# Binding the helices and strands of SsgA

A glutamate sits on a helix near the end of the target chain, its negative charge surrounded by leucines and phenylalanines. It belongs to SsgA, a sporulation and cell division protein from Lentzea, and faces an 89-residue minibinder.

Target sequence: MHGNEDKEITRHLSFSATSRPGASVGAVLRYSTASPYEVTATFTSPADGSVVTWSFARELLFDGLFVATGCGDVSVRPAPQDADVIHLELRSDHGHAVLSTPVSDVAEFLAETHRVVAPGDESLWFNFDQELHRLVETG

Starting binder: MEMTLFVRRKSKNEFKIKIKVDESELTPRQRRVLEKNRDRIEDFFARIWRKYFYGSVSNGFSPGSNPYVSRSMLRAFRDLLFRALEALA

A model of the two together, with the target as the first chain:
Amino acid sequence: MHGNEDKEITRHLSFSATSRPGASVGAVLRYSTASPYEVTATFTSPADGSVVTWSFARELLFDGLFVATGCGDVSVRPAPQDADVIHLELRSDHGHAVLSTPVSDVAEFLAETHRVVAPGDESLWFNFDQELHRLVETG
Amino acid sequence: MEMTLFVRRKSKNEFKIKIKVDESELTPRQRRVLEKNRDRIEDFFARIWRKYFYGSVSNGFSPGSNPYVSRSMLRAFRDLLFRALEALA
């Protein structure tokens, strides 16, 4: 008995790579009520135009605005010497990057997502019953 | 003392999940159900993870083999564990 349809929020942001000052990295941040725990960031490389997508927890991005958060492939923290900037650190077997962007841009995106799905309400947007039924049946 | 999930990315859209839970969080009956059905429950968690926590895949580089497990995710999976144990009992 839910009247709401799935929603998607998209925000275009610009990041700077700390290893290449002055080089802008375009990014598209997405949040969908179909995947209410995650944020997707799609980056376009300024060097060759290649596109890469990262998915990570919305909570990681939010907590990272205030304190160093994350211990794996993705971490977020306030910039050490500029409170108005965050650092997004991305690690993989194929590379490592530290990207920076204004806190306000990320906070505005998160605020928009929080208005659609409040923190802690994520599970209200999906129903485990179908999957629980499958668990019992397929034994 | 609480539940921990170990999430490992096997490929672009495939995850393996291991559950570690303090025995003090479970009754003896719940513990027996968990141990009897551990693989089924962990496979079920992997399906839930893929469907709701890591749903998008795109071309290009798709780094990230060890996703961050947030407090809100963990609370949802803890609730789901107890529901699965009841359903399988």

The binder presents two helices and a connecting loop. Helix 1 meets that glutamate, the target's E131, and helix 2 reaches the target's E59 and L132. Below, residues belong to the binder unless marked as the target's.

All structures and binding changes here come from a computational model, with none observed experimentally. Each trial alters the parent sequence, meaning the best design so far.

## The two helices and their surroundings

What follows from F to V at position 44 in helix 1, with A to K at position 84 in helix 2?

Prediction: The modelled interface deteriorates sharply. In the parent sequence, F44 rests against the target's E131, L132 and L135, while A84 grazes the same leucines. The variant has no reliable bound position. Shrinking a ring and placing a charge beside leucines could both contribute.

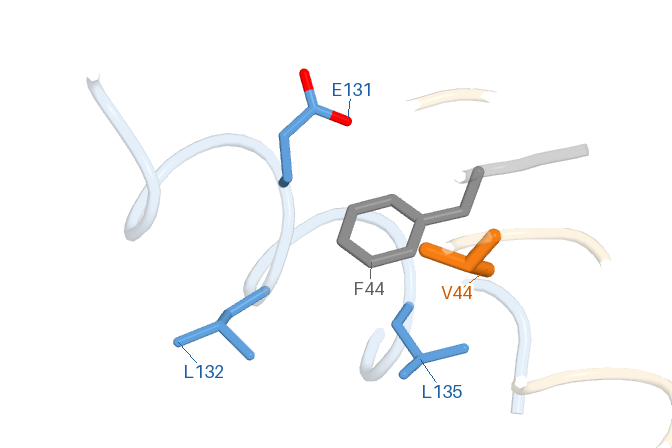
F to V at position 44, with the old side chain gray, the new one orange, and target E131, L132 and L135 blue. Dashes in these pictures mark polar contacts in a single prediction; some don't hold up in repeat predictions, and the text doesn't count them.

How about R to Q at position 47 in helix 1, plus A to K at position 87 in helix 2?

Prediction: The modelled interface holds level, and the parent sequence stays. Neutral Q47 gives up arginine's salt bridge to target E131, but Y52 gains a hydrogen bond there. K87 lies against target V136, which alanine only brushed. These gains may offset the loss.

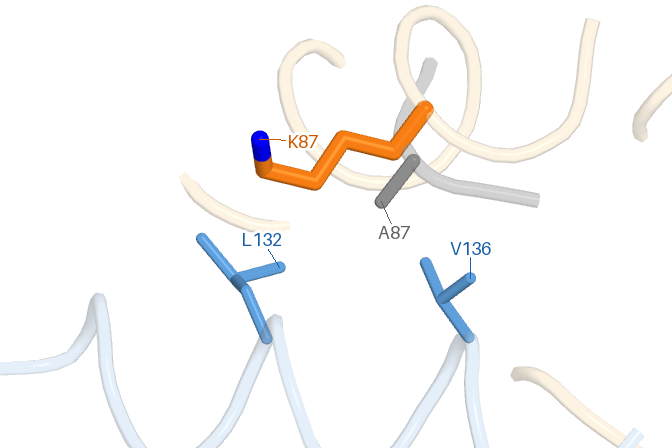
A to K at position 87, with target L132 and V136.

What does S to R at position 70, just before helix 2, do?

Prediction: There is a large deterioration in the modelled interface. Serine fits against target E59, whereas arginine hardly reaches it despite their opposite charges. The binder shifts, breaking salt bridges from R71 to target E59 and from K51 to target E131. Arginine is probably too bulky here.

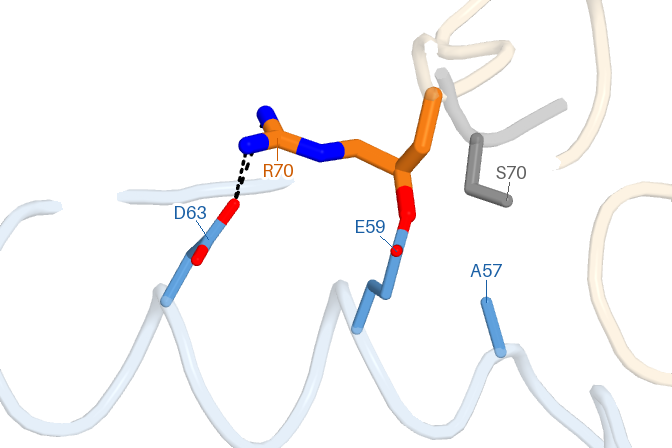
S to R at position 70, with target A57, E59 and D63.

## The loop and helix 2

What comes of two loop substitutions, G to A at position 55 and P to S at position 63?

Prediction: The modelled interface is essentially unchanged. Glycine's backbone hydrogen bond to target E38 gives way to faint alanine contacts with target E38 and S55. S63 skims target D93, where proline had no lasting contact. Neither substitution is kept.

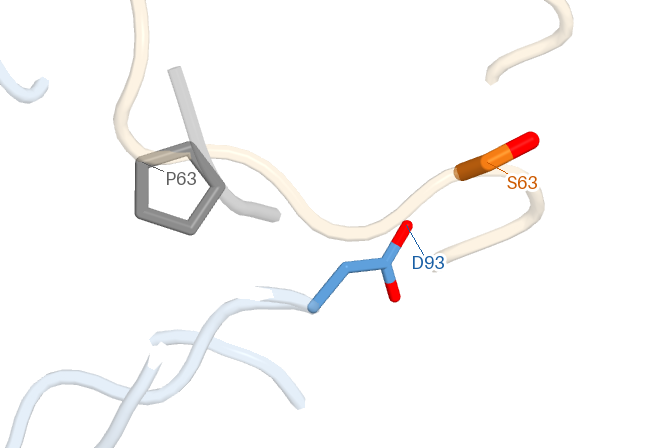
P to S at position 63 near target D93, with the old binder overlaid on the new pose.

How does helix 2 take S to G at position 72 and R to Q at position 83?

Prediction: The modelled interface fares about as before, so the parent sequence stands. G72 loses serine's hydrogen bonds to target E59 and most of its contact with target Y37. Q83 still leans on target L132 but lacks arginine's salt bridge to target D129. A new hydrogen bond from Y68 to target E59 may compensate.

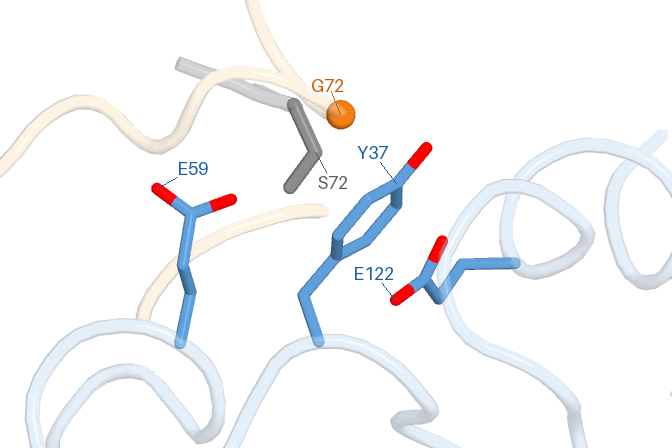
S to G at position 72, with target Y37, E59 and E122.

What happens with F to M at loop position 61?

Prediction: The modelled interface neither improves nor deteriorates. Flexible methionine settles against target D73, where phenylalanine had no consistent partner, and S62 gains a hydrogen bond to target D93. The added contacts bring no clear benefit, and F61 stays.

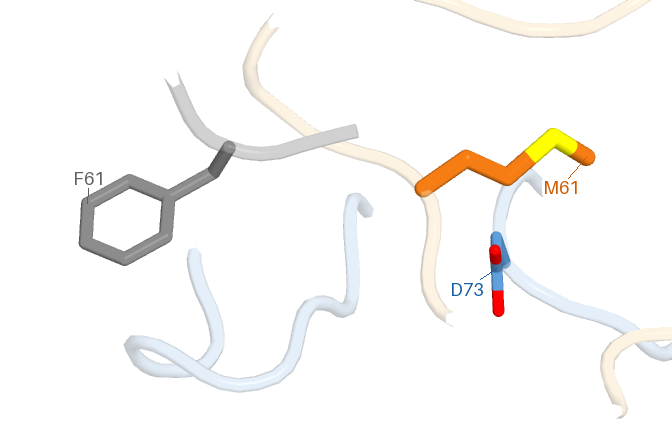
F to M at position 61 near target D73, with the old binder superimposed on the new pose.

And N to P at loop position 66?

Prediction: Little changes in the modelled interface, and N66 stays. Asparagine brushes target G72 and D73, and proline brushes only the former. With so little contact at stake, the loop seems to accommodate the rigid ring.

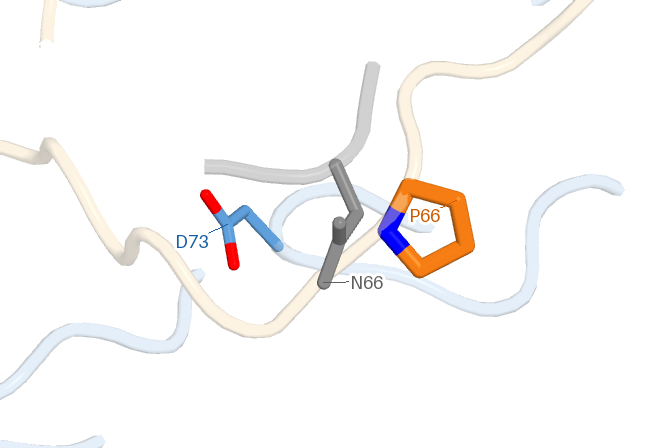
N to P at position 66, with target D73.

What results from G to P at loop position 55, alongside A to V at position 76 in helix 2?

Prediction: The modelled interface improves, and this becomes the parent sequence. P55 nestles against target S35 and E38, while S56 takes over glycine's backbone hydrogen bond to target E38. Alanine only grazed target Y37, but the larger V76 reaches target F128. Loop stiffening and extra hydrophobic contact are both plausible causes, which this trial cannot separate.

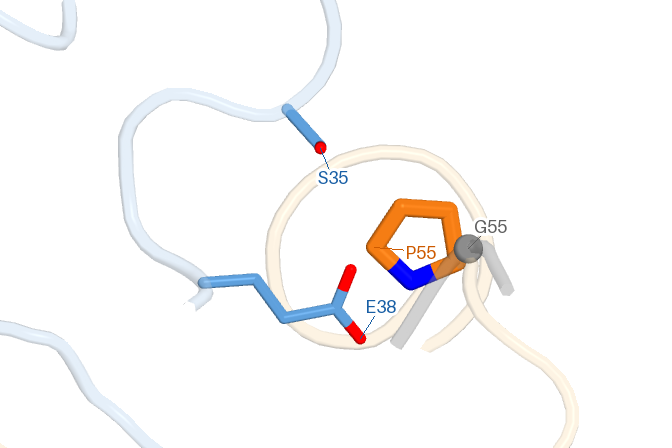
G to P at position 55, with target S35 and E38.

## The loop along the target's strands

What is the effect of S to R at loop position 62?

Prediction: The modelled interface deteriorates. In the current parent sequence, serine hydrogen-bonds to the backbone of target R91 and S92. Arginine instead lies across target D73, S92 and D93, forming a salt bridge with the first, while L88 loses contact with target V136. The charge pair apparently cannot replace the small hydroxyl's fit.

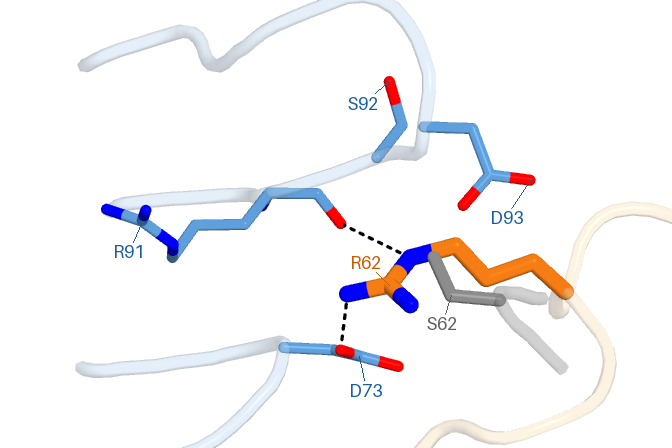
S to R at position 62 among target D73, R91, S92 and D93, with the old binder overlaid on the new pose.

How does the loop respond to N to I at position 59 with N to P at position 66?

Prediction: This pair makes the modelled interface deteriorate. I59 preserves contact with target V52 and backbone pairing with target T53, but lacks asparagine's side-chain hydrogen bond to that backbone. P66, like asparagine, merely skims target G72. Since P66 was tolerated in the earlier parent sequence, suspicion falls on I59.

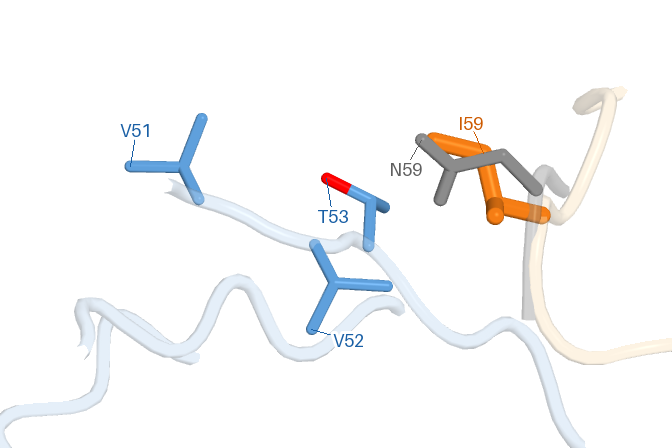
N to I at position 59, with target V51, V52 and T53.

What if N to I at position 59 accompanies F to M at position 61?

Prediction: Again the modelled interface deteriorates. I59 now rests on target S55, losing asparagine's contacts with target V52 and T53. M61 brushes only target D73, where phenylalanine lightly met several residues. The shared substitution suggests that the strand prefers asparagine's polar amide, though I59 is never tested alone.

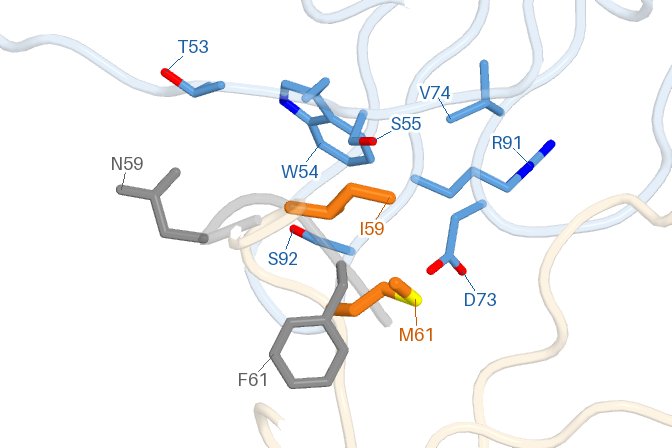
N to I at position 59 and F to M at position 61, with target T53, W54, S55, D73, R91 and S92.

## The helix faces and the adjoining loop

What does I to R at position 48 in helix 1 bring?

Prediction: The modelled interface deteriorates greatly. Isoleucine sits against target F128 and E131. Arginine forms a salt bridge with that glutamate but abandons the phenylalanine and approaches the positive target R134. Lost hydrophobic contact and charge repulsion probably outweigh the new bridge.

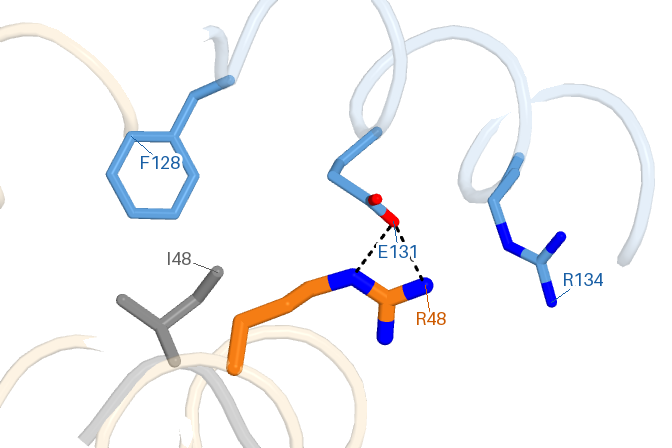
I to R at position 48, with target F128, E131 and R134.

What about N to Q at loop position 59, with M to W at position 73 in helix 2?

Prediction: A steep deterioration of the modelled interface follows. Glutamine, one carbon longer than asparagine, loses hold of target V52 and T53. W73 keeps methionine's contact with target Y37 and adds target A57. Either a misplaced amide or the bulky ring could be responsible.

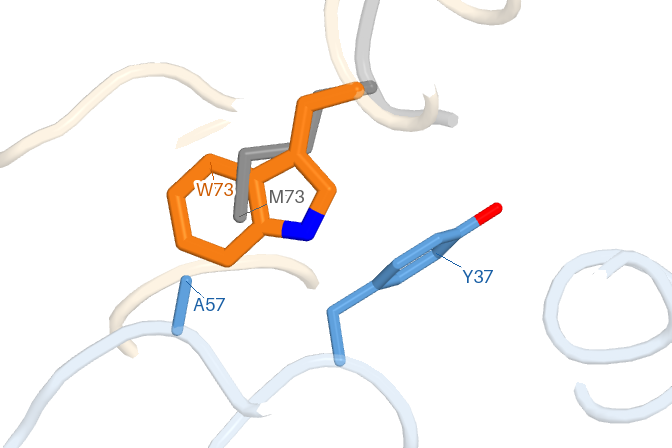
M to W at position 73, with target Y37 and A57.

Where do F to A at position 44 in helix 1 and R to L at position 75 in helix 2 lead?

Prediction: The modelled interface deteriorates by a wide margin. Of phenylalanine's three target partners, E131, L132 and L135, alanine only grazes the last. L75 loses arginine's faint contact with target G120. Both trials that shrink F44 fare badly, suggesting its bulk matters, although neither isolates it.

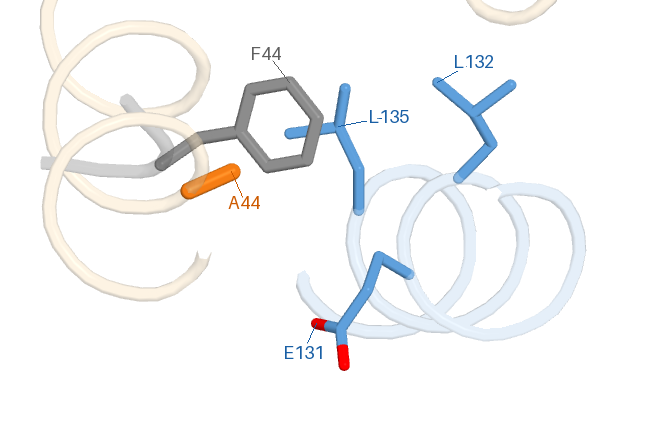
F to A at position 44, with target E131, L132 and L135.

What does M to A at position 73 in helix 2 do by itself?

Prediction: The modelled interface deteriorates. Methionine presses against target Y37, which alanine scarcely reaches. S72 also loses its hydrogen bond to target E59, although Y68 gains one. A methyl group seems too short to cover the tyrosine.

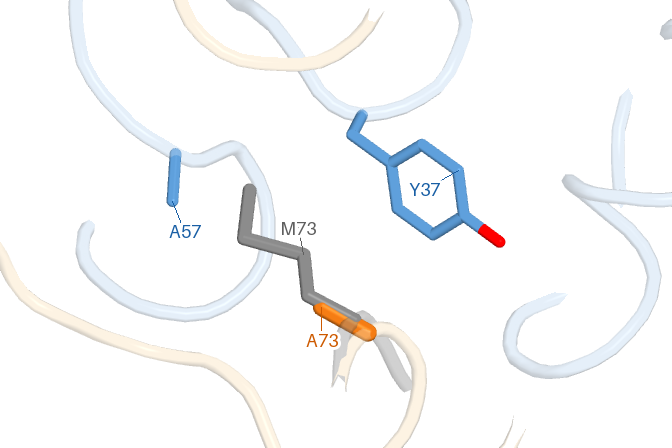
M to A at position 73, with target Y37 and A57.

How does P to V at loop position 67 fare?

Prediction: The modelled interface improves, and valine is carried forward. Proline has no stable contact and valine only brushes target C71, which explains little. Elsewhere, N59 gains a hydrogen bond to the backbone of target V51, S62 gains one to target D73, and M73 meets target A57, while Y68 and R71 each lose a hydrogen bond. Removing proline's constraint may let the loop settle differently.

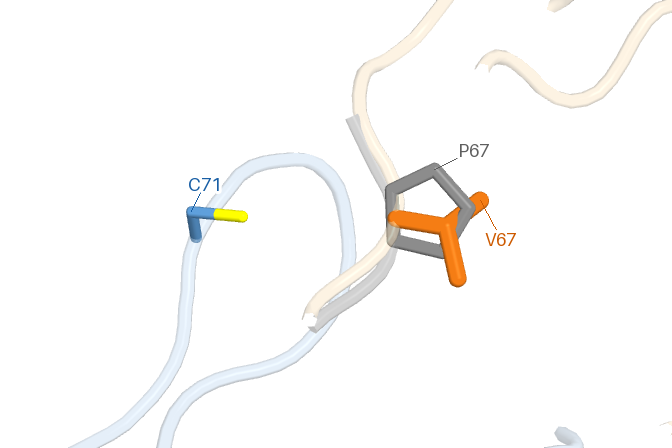
P to V at position 67, with target C71.

## The whole interface

The best design carries P55, V67 and V76. Its modelled interface is greatly improved over the start and is predicted with confidence.

Final binder: MEMTLFVRRKSKNEFKIKIKVDESELTPRQRRVLEKNRDRIEDFFARIWRKYFYPSVSNGFSPGSNVYVSRSMLRVFRDLLFRALEALA

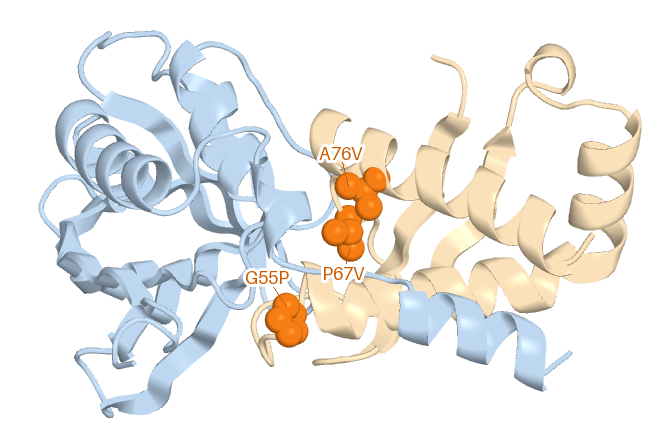
The final complex, with the target pale blue, the binder pale orange, and side chains that differ from the start as orange spheres.

The predictions favor hydrophobic cover for the target's F128, L132 and L135, supplied by a large ring at binder position 44, I48, V76, L80 and L88. The target's Y37 is better covered by methionine at position 73 than by alanine. K51 pairs with target E131, while the salt bridges from R47 and R83 appear more dispensable.

In the loop, the predictions favor compact polar side chains: N59 against the backbone of target V51 and T53, S62 near target D73, and S70 beside target E59. Valine is preferred to proline at position 67, and P55 is favored together with V76. They argue against shrinking F44 or M73, replacing N59 with isoleucine or glutamine, and putting arginine at position 48, 62 or 70, even with an acidic target residue close by.